# Designing a nanobody against ribose-5-phosphate isomerase B

The target is ribose-5-phosphate isomerase B: MLFFANDHAGVKLKNVLLQYCLDNHIEHSDLGVSSDSKVDYPDVADLLCKEISLEKESKGILICGSGIGMSIAANRYGHIRAALCLNPYMSILSRKHNDANVLCLGERLIGNEIAIAIVESFLYTDFEGDRHIQRVAKLSGNI

The starting nanobody, numbered sequentially along its chain: QVQLQESGGGLVQPGGSLRLSCAASGTTIANRFVGWYRQAPGKERELVASIFSGGVTIYAESVEGRFTISRDNVKNTLYLQMNSLKPEDTAMYYCRDGRTKSWGQGTQVTVSS

Co-folded model of the target and the binder:
Amino acid sequence: MLFFANDHAGVKLKNVLLQYCLDNHIEHSDLGVSSDSKVDYPDVADLLCKEISLEKESKGILICGSGIGMSIAANRYGHIRAALCLNPYMSILSRKHNDANVLCLGERLIGNEIAIAIVESFLYTDFEGDRHIQRVAKLSGNI
Amino acid sequence: QVQLQESGGGLVQPGGSLRLSCAASGTTIANRFVGWYRQAPGKERELVASIFSGGVTIYAESVEGRFTISRDNVKNTLYLQMNSLKPEDTAMYYCRDGRTKSWGQGTQVTVSS
Repeated sequence: MLFFANDHAGVKLKNVLLQYCLDNHIEHSDLGVSSDSKVDYPDVADLLCKEISLEKESKGILICGSGIGMSIAANRYGHIRAALCLNPYMSILSRKHNDANVLCLGERLIGNEIAIAIVESFLYTDFEGDRHIQRVAKLSGNI
Repeated sequence: QVQLQESGGGLVQPGGSLRLSCAASGTTIANRFVGWYRQAPGKERELVASIFSGGVTIYAESVEGRFTISRDNVKNTLYLQMNSLKPEDTAMYYCRDGRTKSWGQGTQVTVSS
């Protein structure tokens, strides 16, 4: 399952990515918010992070103006490995080496076609495992 | 049933060129995330080049400016044009469809004098 959540600054980019998911038959769940919602970005990150399950291998996409606040908030959770990505190569590495399960995007920082490429990289790049398993496990020990 | 078949590998001298092809069946590569990967003996499989559904391309730093990824949606075929080949480009080259996570069987490229 792929979850989406945004603050008010990420509504347009979320709608682009939701349409990409519909056009490509990608199962997803939109947790909000609409442009009329009075929700701060940490509360939005909380909603999504609570839905992410390591056992079900669910993934999430958090969108705000820069993506930075979403990344900071999401990484407070021990089961979350949130990566702020500005290009598809960052997204590939976040999956390949870091087993990222949450992608953070900034609507003000990236264009629609680049955002779609970042999301495709995130969805379809596998974690390498091997030597990276121990390194990734240390991240959960510091929460 | 997805099948990916690479061709066009071979032995070439340093500075030479090759064009790899990946014919797809059981899936369409039009408007898809597809790419080329390579694996040299004793090394991890690494990304060479990818093309995304919207047409954005990326390249590994080691091949940028020398290799060009492209696709022909009519022939349902992915290409890798490899110019200015170097001995360090020697590897088994694989194509991949990201959506189905499918791999081809690979084609060997060997660059030696």

All structures and outcomes here are computed predictions, untested by experiment.

## The binder's loops against the target's helices

Round 1. Is complex formation favoured or disfavoured by S53→D together with G98→R?

Prediction: Strongly disfavoured. The binder's S53, in CDR2, hydrogen-bonds to target E120 through both backbone and side chain, while G98 in CDR3 only grazes target Y124. The variant has no reliable pose. Aspartate could repel E120 and arginine could crowd Y124, but the effects cannot be separated. The starting design remains the current lead.

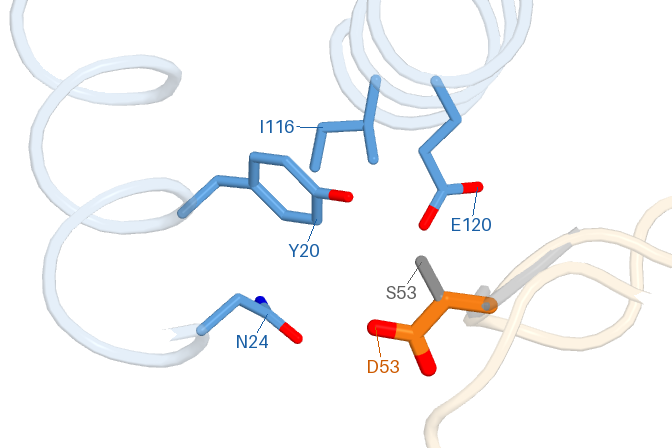
S53→D laid onto the earlier pose near target Y20, N24, I116 and E120, with the old side chain gray, the new one orange and target residues blue. Throughout, dashed lines are the polar contacts of just the one model drawn; the text follows the consensus of the predictions, so the two can differ.

Round 2. Would you keep the I58→W variant or drop it?

Prediction: Drop it; binding suffers. In CDR2, I58 rests on target P88. Tryptophan reaches Y89 instead, while binder F52 loses target S121 and binder V56 loses I114 and A117. The bulky ring probably disturbs its neighbours' fit.

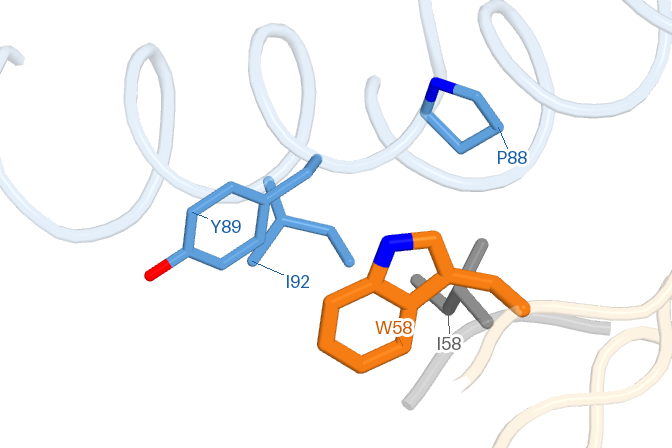
I58→W with target P88, Y89 and I92.

Round 3. Does S53→R hurt or help binding?

Prediction: It hurts badly. Arginine might seem a natural partner for target E120, yet serine's hydrogen bonds give way to a complex the model cannot place with confidence. Fit may matter more here than opposite charge.

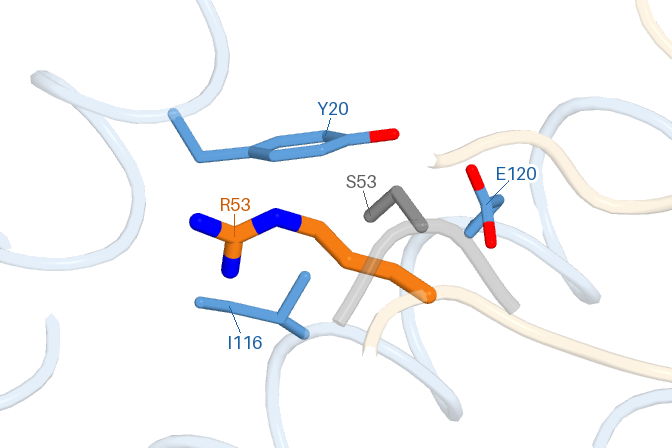
S53→R with target Y20, I116 and E120.

Round 4. What consequence does F33→K have for binding?

Prediction: Binding becomes much weaker. F33, in CDR1, lies against target E120, S121 and Y124. With lysine, no dependable pose emerges. A flexible, charged chain is probably a poor substitute for a broad, flat ring.

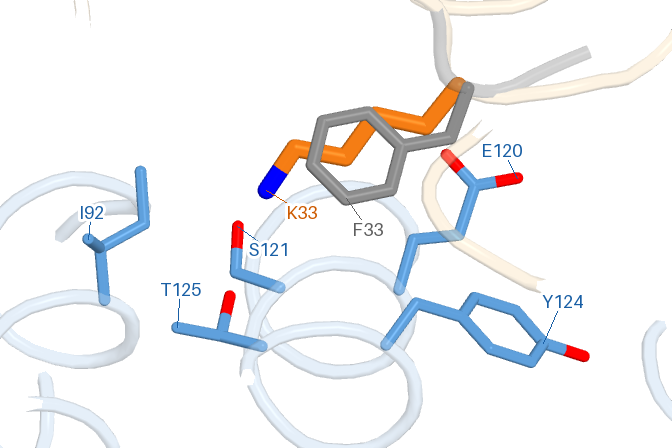
F33→K laid onto the earlier pose, with target E120, S121 and Y124.

Round 5. Is the variant with V56→N and K101→I worse at binding than the current lead?

Prediction: Yes, far worse. V56 in CDR2 nestles against target E113, I114 and A117, and K101 in CDR3 forms a salt bridge with target D126. The variant's placement is uncertain. It puts a polar amide on a largely greasy patch and removes a charge pair, and either could be responsible.

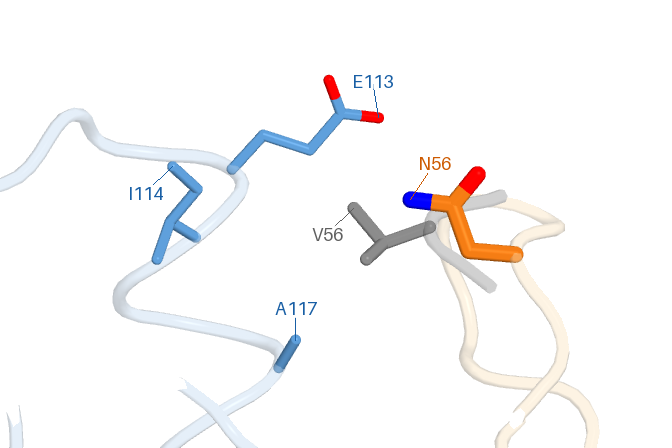
V56→N with target E113, I114 and A117.

Round 6. Claim: F52→L with R99→G makes a better binder than the current lead. Agree or disagree?

Prediction: Disagree; it binds worse. F52 in CDR2 spans target P88, A117, E120 and S121, whereas leucine keeps only A117. In CDR3, R99 hydrogen-bonds to the backbone of target N24 and leans on Y124; glycine scarcely reaches either.

The binder shifts. Its Y37 gains a hydrogen bond to the Y124 backbone, but its E44 loses a salt bridge with target R131. Both changes shrink side chains, and either may loosen the fit.

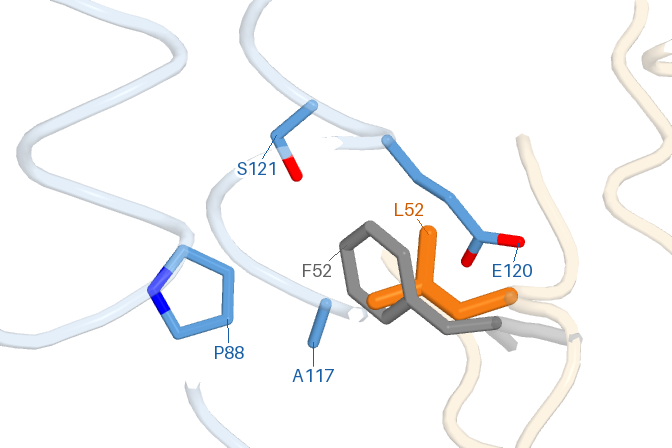
F52→L with target P88, A117, E120 and S121.

## The edges of the interface

Round 7. Is complex formation favoured or disfavoured by G54→K?

Prediction: Favoured. G54 in CDR2 only brushes target E113, while lysine lies against both E113 and I116. Its long hydrocarbon stem probably covers surface that glycine leaves bare. The positive charge may also suit the acidic surroundings, though no salt bridge to E113 appears. Although binder R96 loses its salt bridge with target D126, this variant becomes the current lead.

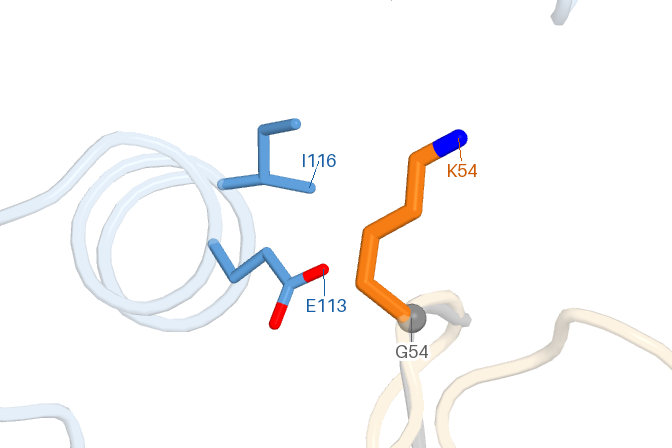
G54→K with target E113 and I116.

Round 8. Would you keep or drop the variant with T28→S and T100→S?

Prediction: Keep it; binding improves. Neither position 28 in CDR1 nor position 100 in CDR3 touches the target consistently, before or after, so the contacts do not explain the gain. Both serines join K54 in the current lead.

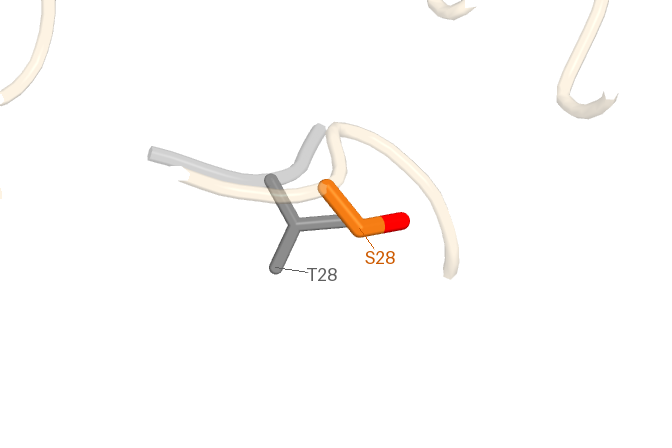
T28→S, with no target residue close enough to be drawn.

## Around target Y124 and P88

Round 9. Do F33→R and I58→M together hurt or help binding?

Prediction: They hurt badly. Arginine gives up the ring's contacts with target E120, S121 and Y124, instead touching I92 and hydrogen-bonding to T125. Methionine keeps target P88 and Y89, both touched by I58 in the current lead, and adds I92.

Elsewhere, binder R96 loses its hydrogen bond to the Y124 backbone, and binder E44 its salt bridge with R131. Given round 4, losing the ring is a plausible cause, though methionine may contribute.

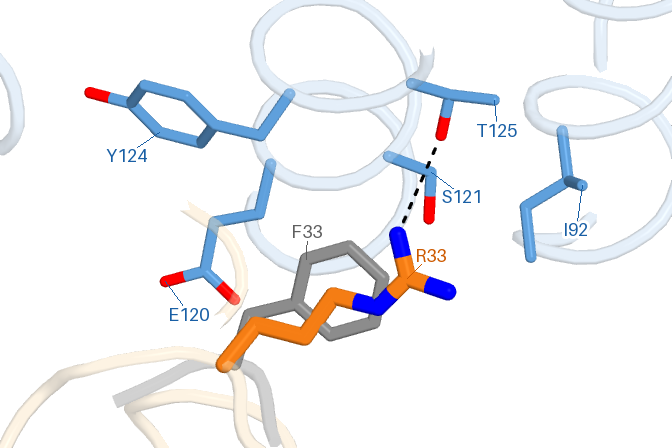
F33→R with target I92, E120, S121, Y124 and T125.

Round 10. What consequence does R99→Y have for binding?

Prediction: Binding becomes weaker. Tyrosine still meets target Y124 but loses arginine's contact with N24, including the hydrogen bond to its backbone. This position seems to need a long, flexible donor that can serve both residues.

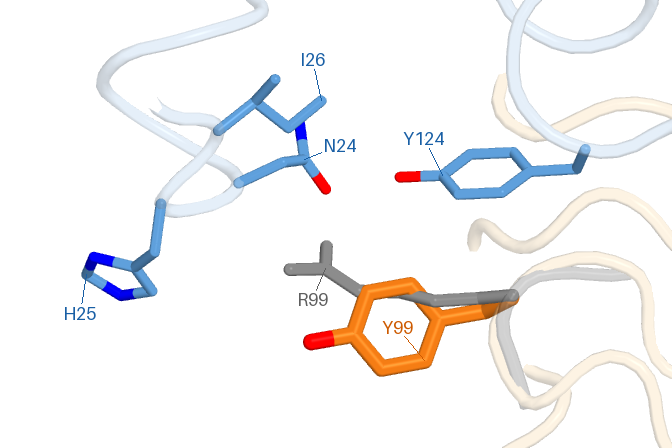
R99→Y with target N24, H25, I26 and Y124.

Round 11. Is the variant with F33→Y and R99→K worse at binding than the current lead?

Prediction: No, it's better. Y33 keeps a ring against target E120 and Y124, though it no longer touches S121. K99 preserves the hydrogen bond to the N24 backbone and the contact with Y124, which fits the inference from round 10.

Both changes conserve the local chemistry, but the contacts do not show why the pair improves matters, and neither can be credited alone. Both are carried into the current lead.

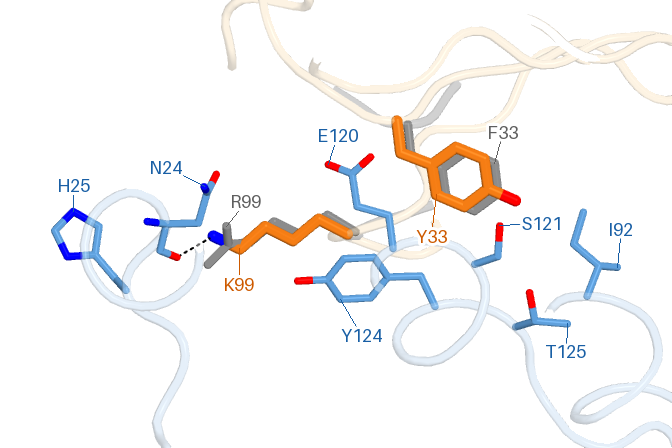
F33→Y and R99→K with target N24, E120, S121 and Y124.

## CDR2 beside target E120

Round 12. Claim: the S53→H variant is a better binder than the current lead. Agree or disagree?

Prediction: Disagree; it binds far worse. Histidine retains the backbone hydrogen bond to target E120 and presses against Y20, I116 and E120, but serine's side-chain hydrogen bond is gone. The added contact evidently does not make up for a small, well-placed hydroxyl.

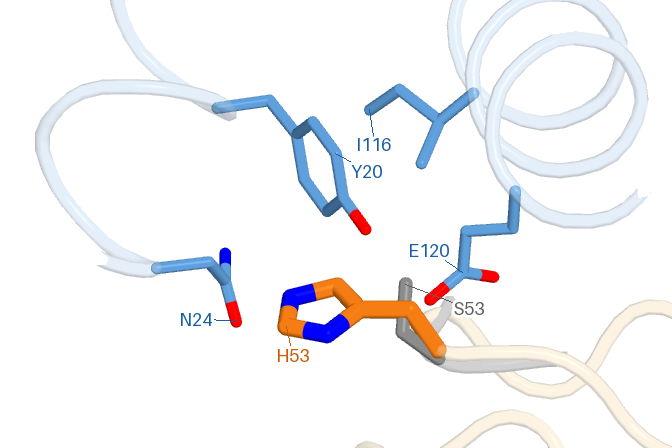
S53→H with target Y20, N24, I116 and E120.

Round 13. Is complex formation favoured or disfavoured by F52→G?

Prediction: Strongly disfavoured. In the current lead, F52 covers target P88, A117 and E120; glycine makes only glancing contact with E120. Binder V56 also loses E113, and binder K101 no longer rests against D126. Made alone, this change suggests that the ring fills a central space and steadies the contacts around it.

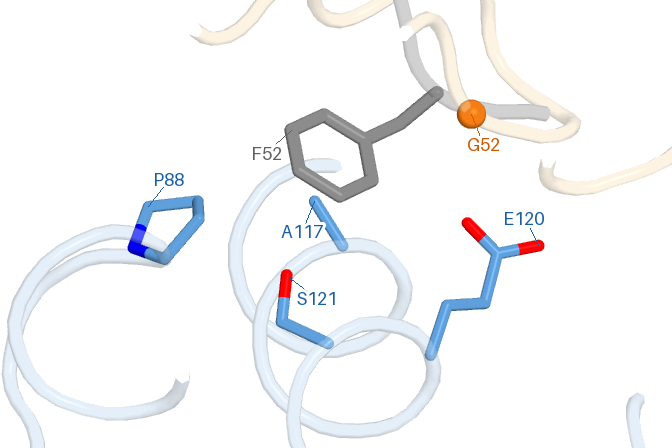
F52→G with target P88, A117, E120 and S121.

Round 14. Would you keep or drop the variant with F52→S and I58→W?

Prediction: Drop it; binding suffers greatly. Serine retains only A117 of the ring's target partners, and tryptophan leaves P88 for Y89 and I92, so neither position covers P88. New hydrogen bonds form from binder Y33 to target T125 and from binder L47 to target K96, but R96 on the binder loses its bond to the Y124 backbone. Extra bulk at 58 apparently cannot replace the ring at 52.

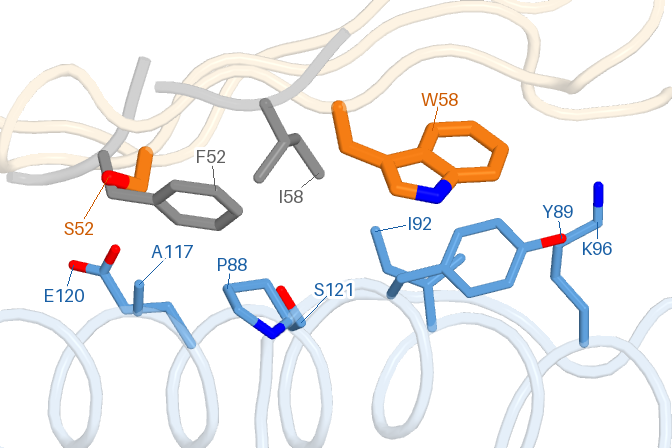
F52→S and I58→W with target P88, Y89, I92, A117 and E120.

Round 15. Do S53→K and R96→M together hurt or help binding?

Prediction: They hurt badly. Lysine keeps only the backbone hydrogen bond to target E120. In CDR3, R96 hydrogen-bonds to the backbone of target Y124, whereas methionine finds no lasting contact. Each change removes a polar link, so their shares of the loss are unknown.

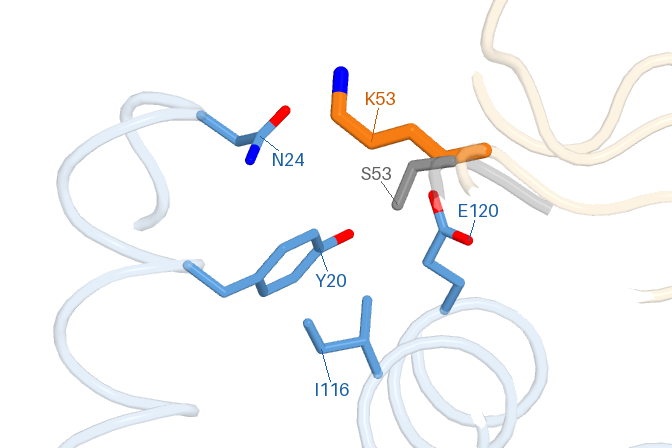
S53→K with target Y20, N24, I116 and E120.

## What this target wants from a binder

The best design overall comes from round 11. It carries T28→S, F33→Y, G54→K, R99→K and T100→S, has a confidently modelled interface, and is predicted to bind far better than the start.

Its sequence is: QVQLQESGGGLVQPGGSLRLSCAASGTSIANRYVGWYRQAPGKERELVASIFSKGVTIYAESVEGRFTISRDNVKNTLYLQMNSLKPEDTAMYYCRDGKSKSWGQGTQVTVSS

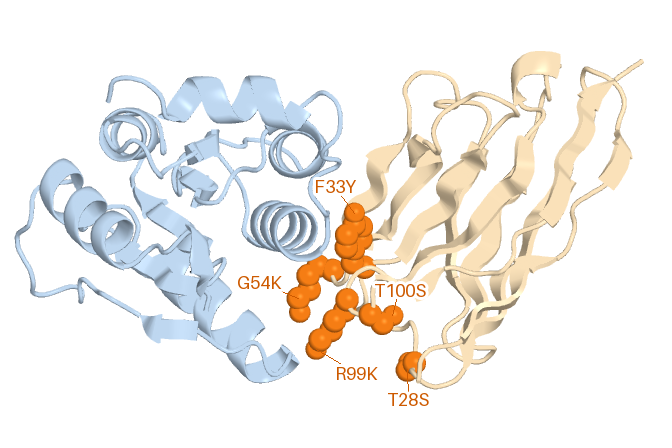
The whole final complex, with the target pale blue, the binder pale orange and the side chains that differ from the start as orange spheres.

The predictions favour aromatic rings at binder positions 33 and 52, against the target's helical surface around P88, A117, E120 and Y124. Beside them, position 53 does best as a small serine hydrogen-bonded to E120, and position 54 gains from a lysine lying across E113 and I116. Compact hydrophobic residues appear to suit 56 and 58, although V56 is changed only as part of a pair.

In CDR3, the predictions favour lysine or arginine at 99 to reach the backbone of target N24. Binder R96 bonds to the Y124 backbone and K101 pairs with D126, though neither is tested alone. The serines at 28 and 100 help as a pair for no evident reason.

The modelled results argue against long positive side chains at 33, smaller residues at 52, larger or charged ones at 53, tryptophan at 58 and tyrosine at 99. New contacts with target I92 or T125 do not rescue variants that give up the central ones.